# Single and paired changes in a minibinder against a Pedobacter RelE/ParE family toxin

## Starting design

The starting design was an 85-residue minibinder with two helices, modelled against a type II toxin-antitoxin system RelE/ParE family toxin from Pedobacter glucosidilyticus. All structures and effects described here came from computation and were not measured experimentally.

Target sequence: MVQRKLRLKVLPTAISDLKEIASYIAINSPKYAKIEVDRIIAFLRKIPTHPLKGKSFFYKNIEAHQLIFKHYLIIYKIDDGFIIILTIHHTARLIANHPNLDDNA

Starting binder sequence: QNENDNMDEESERKLRRFQRKLERLIRIKRIIDSQIEGAERQFRERVARAGGETEEVKEEEKKAKKTIKELKKIARRAMANFFEN

In silico complex, binder last:
Amino acid sequence: MVQRKLRLKVLPTAISDLKEIASYIAINSPKYAKIEVDRIIAFLRKIPTHPLKGKSFFYKNIEAHQLIFKHYLIIYKIDDGFIIILTIHHTARLIANHPNLDDNA
Amino acid sequence: QNENDNMDEESERKLRRFQRKLERLIRIKRIIDSQIEGAERQFRERVARAGGETEEVKEEEKKAKKTIKELKKIARRAMANFFEN
Repeated sequence: MVQRKLRLKVLPTAISDLKEIASYIAINSPKYAKIEVDRIIAFLRKIPTHPLKGKSFFYKNIEAHQLIFKHYLIIYKIDDGFIIILTIHHTARLIANHPNLDDNA
Repeated sequence: QNENDNMDEESERKLRRFQRKLERLIRIKRIIDSQIEGAERQFRERVARAGGETEEVKEEEKKAKKTIKELKKIARRAMANFFEN
């Protein structure tokens, strides 16, 4: 495993999550939105180095992993040589119980 | 070293496109803010040259402040909508 690492794939859903995070920050500071997005992406690139650092859990018999980076919860799975980033959530928005996130139907 | 750049090409391309959109948004906001600051400075200089505030200057100041407020509102809305697409 020393010279071969898992590849990183960021799903469209996780990219959409990054866009939502950036749009919230950009209301007041587009500069800080870019800084924060760049920090999250840099962190994602490091996950393949320690793929099992994330806390494991099961969803519908599929093993997934979760990591916290700053105020973001990152959920990924390991599948067929890939680290697949599934979702990225701002933890404060989850704690604040944001009704519009639940009612986005 | 080899582990720090293993992102698949489609993911990389999409993320770089998004980062470039953010850079464009930063530049647009800087241009709008500069225009607002310039307009405010020119108005203050005009008032100073007139030697004070008259009713006509007060009315022009009110119009300028309203215009600047609308520009700021448009910029914030444009930034929010920029990410919807």

The binder's N-terminal loop ran beside a target strand, where N6 and D8 formed backbone hydrogen bonds with target L8. Helix 1 then lay across the target's helices, presenting L15, F18, L22 and I26 to a surface that included target L18, A22, P30, V37 and I41. Alongside these, binder E12 and E23 formed salt bridges with target R45 and K34, respectively, and binder Q19 hydrogen-bonded to target D38. From helix 2, F83 rested on target A22, S23 and A26.

Changes were made to the binder, and each mutant was compared with the baseline, the best design up to that point.

## K14Q

K14Q was predicted to be tolerated. In helix 1, both lysine and glutamine leaned against target I15, suggesting that the contact used the aliphatic stem they share and did not need a charge. Binder M79 also came to touch target A26, and F83 reached target K19, without a net benefit. The baseline was unchanged.

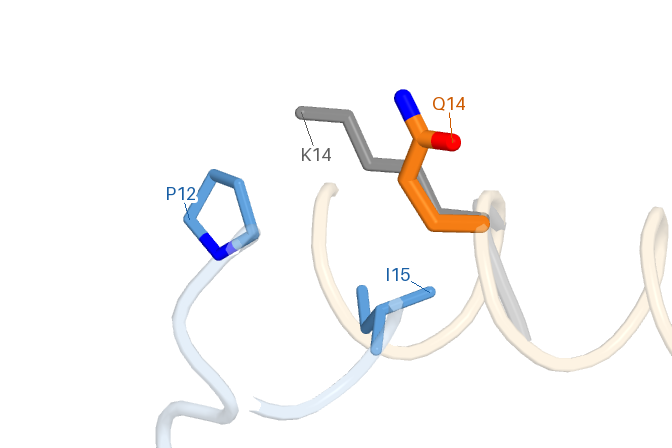
K14Q beside target P12 and I15, with the old side chain in gray, the new one in orange and target residues in blue. Only one of the repeated predictions is pictured each time, with dashes for its possible hydrogen bonds; the text counts only contacts that most of the models share.

## S11N

With S11N, predicted affinity fell sharply. Serine, in helix 1, had rested on target V10 and hydrogen-bonded to its backbone. The mutant could not be placed reliably on the target, so its contacts are unknown. The longer amide side chain may not have fitted where a hydroxyl had reached the strand at close range. S11 was retained.

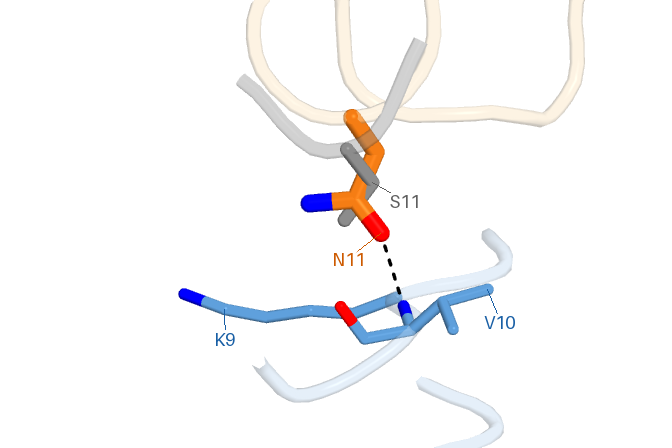
S11N next to target K9 and V10.

## N2M

The predicted effect of N2M was neutral. Neither asparagine nor methionine made a lasting contact with the target from this loop position, so the added hydrophobic surface apparently had no partner. The change was not adopted.

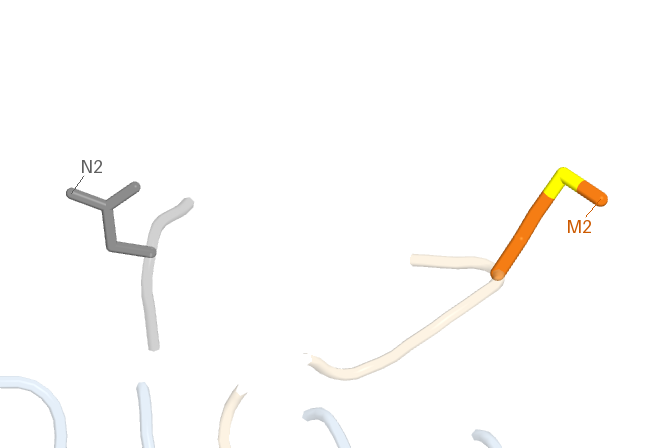
N2M, with the old binder superimposed on the new pose and no target residue near enough to be drawn.

## D8G and F83I

Together, D8G and F83I were predicted to be severely damaging. Loop residue D8 had paired with the backbone of target L8 and lain against K9, while F83 had covered target A22, S23 and A26. No dependable complex emerged for the mutant. Glycine can still form backbone hydrogen bonds, but its flexibility may have loosened the pairing, and the β-branched isoleucine may have fitted poorly in helix 2. The two effects could not be separated, and both changes were discarded.

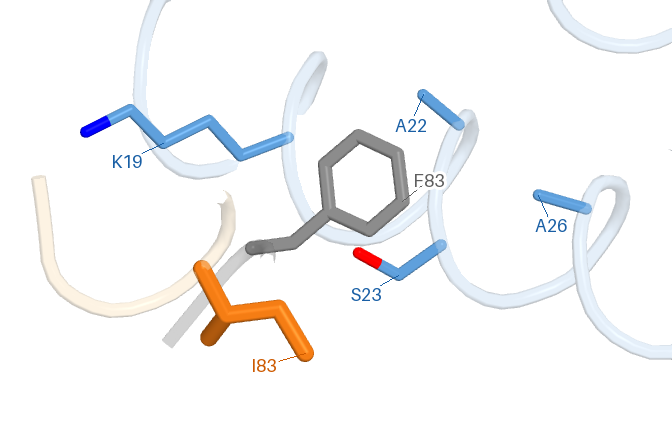
F83I near target K19, A22, S23 and A26.

## F18H

The F18H mutant was expected to be a much weaker binder. From helix 1, phenylalanine had nestled among target L18, K19, A22 and V37, and with histidine the binder's placement became uncertain. A smaller, polar ring is probably a poor match for this largely nonpolar patch, where burying its nitrogens would carry a cost. F18 stayed.

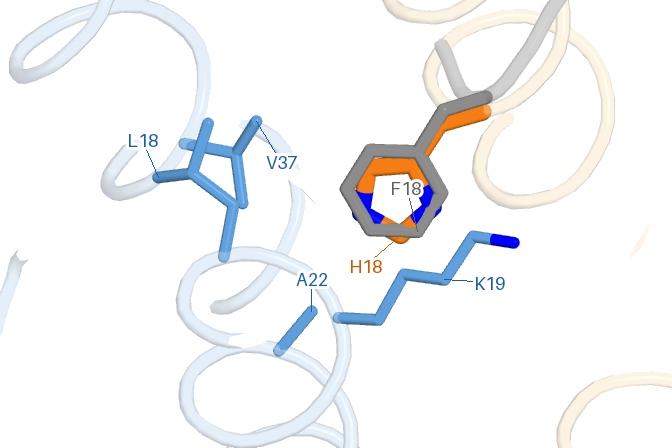
F18H among target L18, K19, A22 and V37.

## F83R

Predicted affinity rose with F83R. Of the target residues that phenylalanine had touched, A22, S23 and A26, arginine kept only S23. Elsewhere, binder N6 gained contact with target K5, L22 with target A33, and M79 with target A26. A long, charged side chain may suit this position near the end of helix 2, but its own contacts did not explain the gain. This mutant became the baseline.

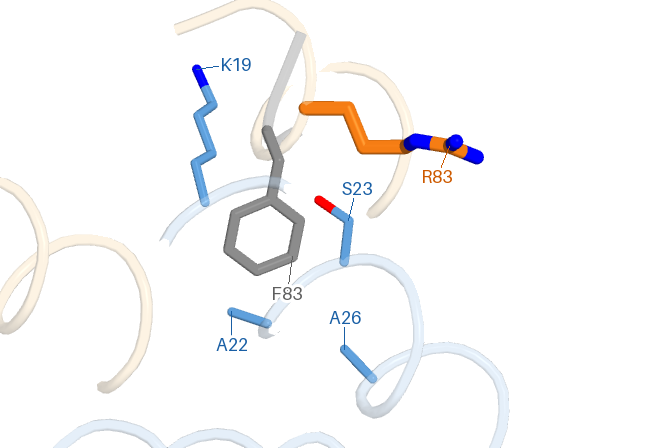
F83R alongside target K19, A22, S23 and A26.

## K73P and R83E

The predicted effect of K73P with R83E was strongly negative. Position 73 had no stable target contact before or after the change. At position 83, glutamate preserved the contact with target S23 and added a hydrogen bond to it, so the contacts did not account for the loss. Proline may have disrupted helix 2, or the reversed charge may have been unfavorable near target E20. Neither change was tested alone, and neither was kept.

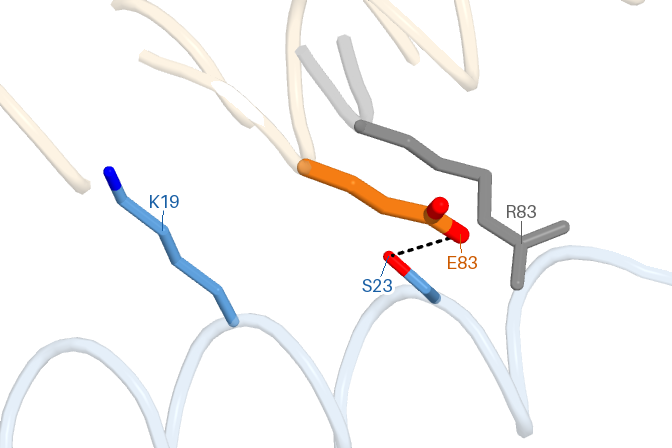
R83E beside target K19 and S23.

## K72R and M79L

K72R combined with M79L was predicted to be advantageous. Both positions lay in helix 2, and residue 72 made no persistent target contact as lysine or arginine. Methionine at position 79 had touched target A26, whereas leucine sat against target I27, a plausible hydrophobic match. Binder L15 also gained contact with target I15. The benefit could not be assigned to either change, and both were carried forward.

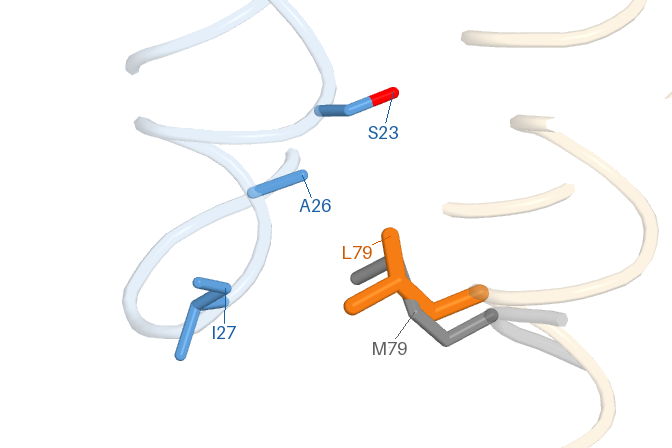
M79L near target S23, A26 and I27.

## F82Y

F82Y lowered predicted affinity substantially. In the baseline, this helix 2 phenylalanine lay against target K19, A22 and S23, but tyrosine touched only S23. The added hydroxyl may have lacked room or a polar partner, displacing the ring from K19 and A22. Phenylalanine was retained.

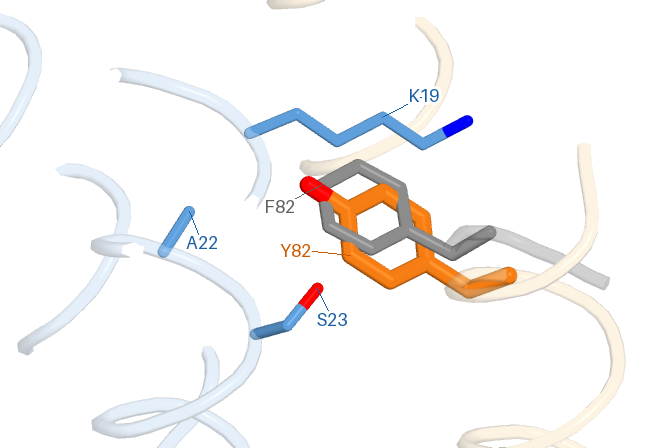
F82Y next to target K19, A22 and S23.

## K29R and L79N

The mutant carrying K29R and L79N was expected to be a stronger binder. In helix 1, arginine kept lysine's contact with target P30 and added hydrogen bonds to the backbone of target A26 and I27. Asparagine at position 79 exchanged leucine's contact with I27 for a hydrogen bond to the A26 backbone, while binder L25 lost touch with target P30.

Target A26 and I27 lie near the end of a helix, where backbone carbonyls often lack partners. Guanidinium and amide donors could satisfy them, which may explain the gain, although the share due to each change was unknown. The pair entered the baseline.

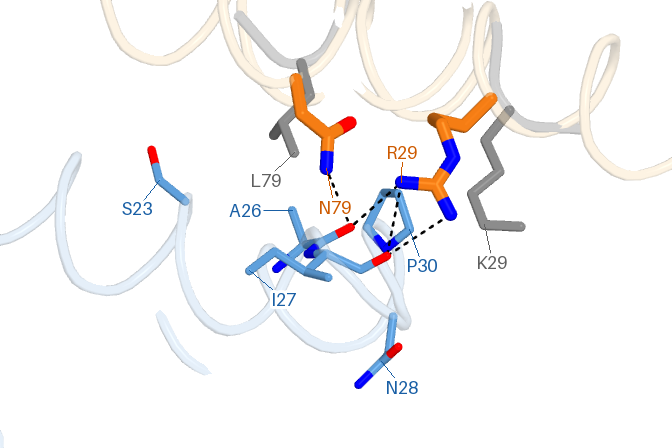
K29R and L79N around target S23, A26, I27, N28 and P30.

## S11T and N85Q

S11T with N85Q left predicted affinity essentially unchanged. Threonine preserved serine's contact and backbone hydrogen bond with target V10 and also touched K9, consistent with a preference for a short hydroxyl side chain here. At the C-terminus, N85 had made a backbone hydrogen bond to target K19, which glutamine only grazed. Binder L25 regained target P30, and M7 lost target L8. Small gains and losses may have cancelled, and neither change was adopted.

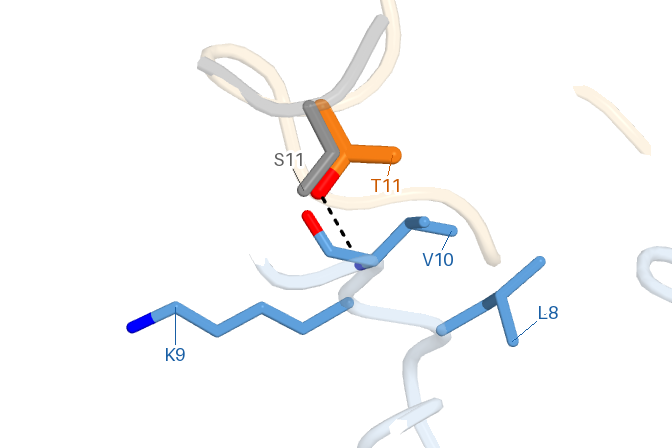
S11T beside target L8, K9 and V10.

## Q19M

Q19M was predicted to be tolerated. Glutamine, in helix 1, had hydrogen-bonded to target D38 and touched I41. Methionine gave up that bond and spread over target K34, V37 and I41, while binder L15 lost contact with I41. Nonpolar packing seemed to compensate for the polar interaction without surpassing it, so Q19 remained.

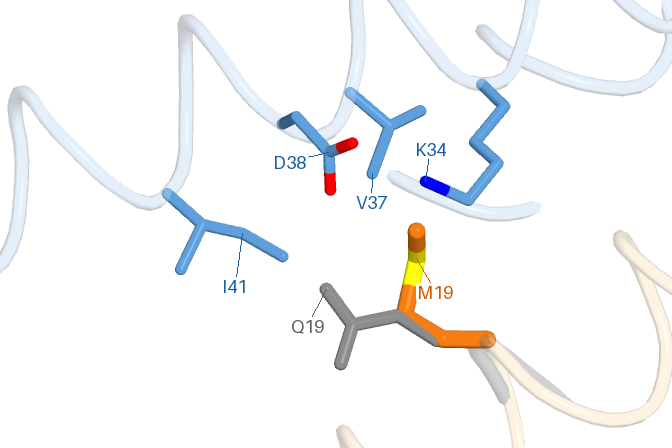
Q19M among target K34, V37, D38 and I41.

## M7I

M7I had no appreciable predicted effect. In the N-terminal loop, isoleucine lay against target L8 and R45 as methionine had, suggesting that either hydrophobic shape could serve. Binder N6 gained a hydrogen bond to the backbone of target R45, and L15 lost contact with target I15. The baseline stood.

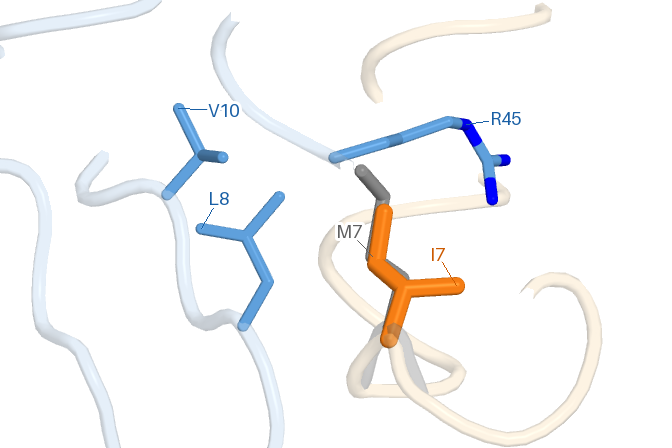
M7I near target L8, V10 and R45.

## K14Q

Applied to the current baseline, K14Q was again neutral for predicted affinity. Glutamine reproduced lysine's contact with target I15, supporting the inference that charge mattered little at this position. Lysine was kept.

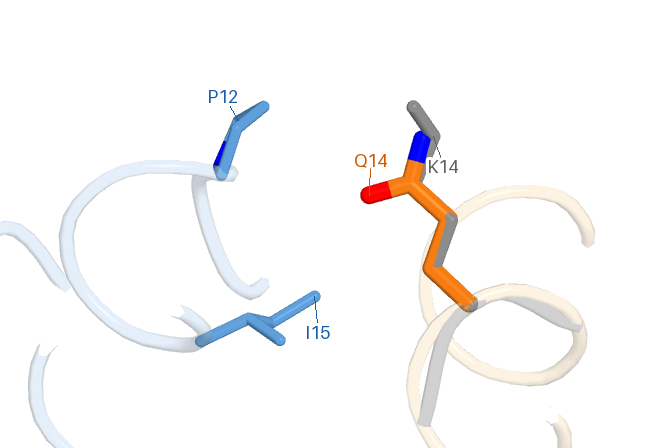
K14Q alongside target P12 and I15.

## F82D and N85D

Predicted affinity dropped steeply with F82D and N85D. F82 had rested on target K19 and A22, and N85 had made a backbone hydrogen bond to K19. The mutant gave no trustworthy binding arrangement, despite adding negative charges near that lysine. Loss of the phenyl ring is a plausible cause, given the sensitivity seen with F82Y, but N85D may also have contributed. Both were rejected.

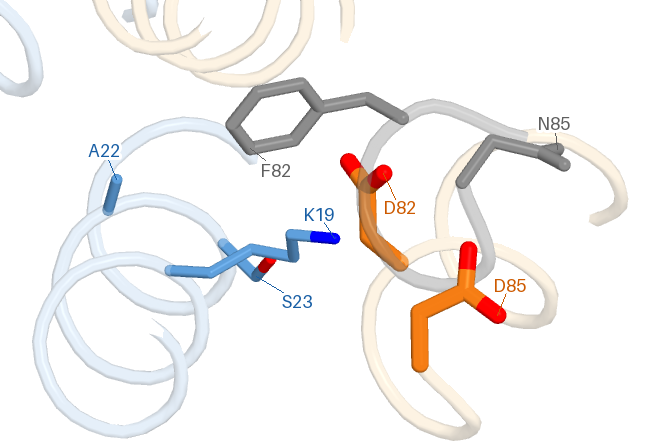
F82D and N85D near target K19, A22 and S23, with the mutant superimposed on the earlier design's pose.

## L15Y and R30D

L15Y together with R30D was predicted to be highly damaging. In helix 1, L15 had fitted among target V10, I15 and I41, whereas R30 had no regular target contact. The mutant's position on the target was unresolved. Tyrosine may have been too bulky and polar for this aliphatic site, though aspartate could also have destabilized the helix. The baseline was retained.

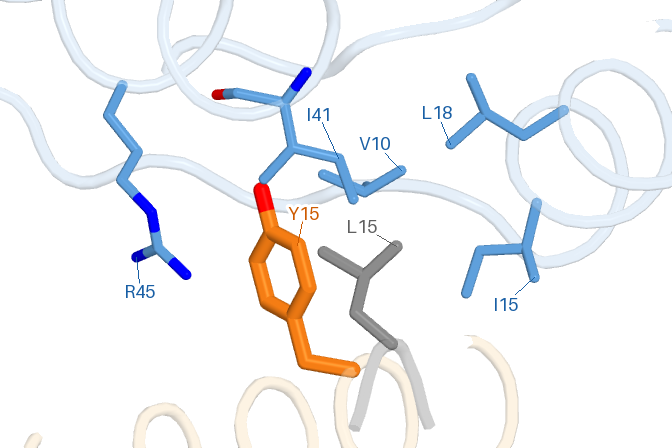
L15Y among target V10, I15, L18, I41 and R45, with the mutant overlaid on the earlier design's pose.

## L15S and R30V

The predicted effect of L15S with R30V was strongly negative, and again no reliable complex was obtained. Serine would probably leave the space among target V10, I15 and I41 unfilled. Both mutants at position 15 thus fitted a need for a medium-sized hydrophobic residue, but both also removed binder R30, which could have mattered without touching the target. Neither change was kept.

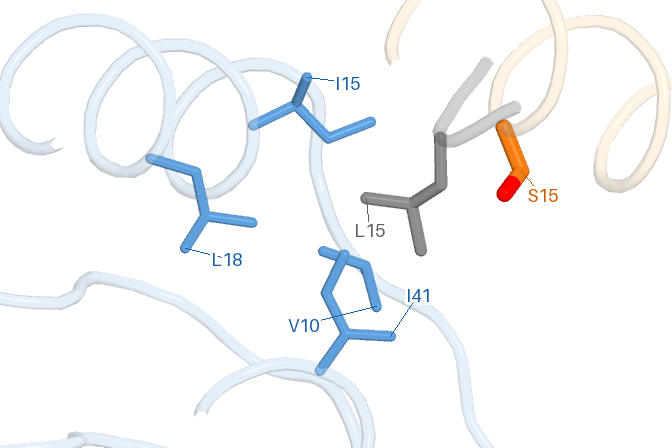
L15S among target V10, I15, L18 and I41, with the mutant overlaid on the earlier design's pose.

## Final design

The best design carried K29R, K72R, M79N and F83R relative to the start and was expected to be a much stronger binder. Its interface was modelled with confidence, and binder R83 now formed a salt bridge with target E20.

Final binder sequence: QNENDNMDEESERKLRRFQRKLERLIRIRRIIDSQIEGAERQFRERVARAGGETEEVKEEEKKAKKTIKELRKIARRANANFREN

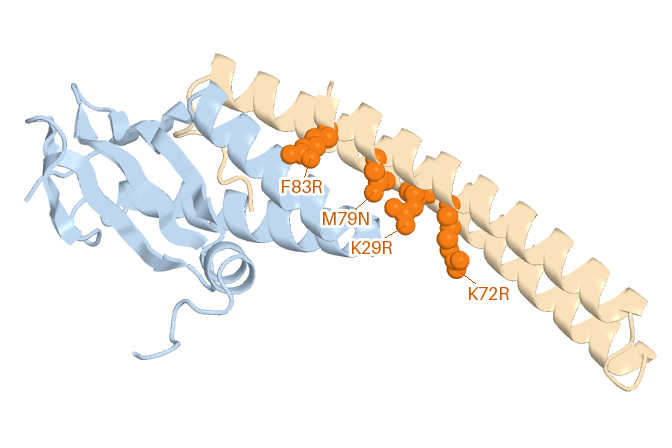
The final complex, with the target in pale blue, the binder in pale orange and side chains that differ from the start as orange spheres.

## What the predictions favor

The predictions favored a nonpolar center, with binder F18 on target L18, A22 and V37, F82 on target K19 and A22, and, less certainly, L15 among target V10, I15 and I41. Along the target strand, they favored a short hydroxyl side chain at binder position 11, serine or threonine, facing the V10 backbone. The backbone pairing with target L8, the packing of binder L22 and I26, and the salt bridges from binder E12 and E23 persisted but were not tested individually.

Improvements in predicted affinity came at the edge of the interface, from arginine at binder position 83 near target E20 and S23, and from the donor pair R29 and N79 facing the backbone of target A26 and I27. Binder positions 2, 7, 14 and 19 accepted the alternatives tried, without gain.

The clearest changes to avoid were S11N, F18H and F82Y, each predicted to be severely damaging alone. Glycine at binder position 8, tyrosine or serine at 15, proline in helix 2 and acidic residues near the C-terminus also warrant caution, although their large predicted losses arose only in paired changes.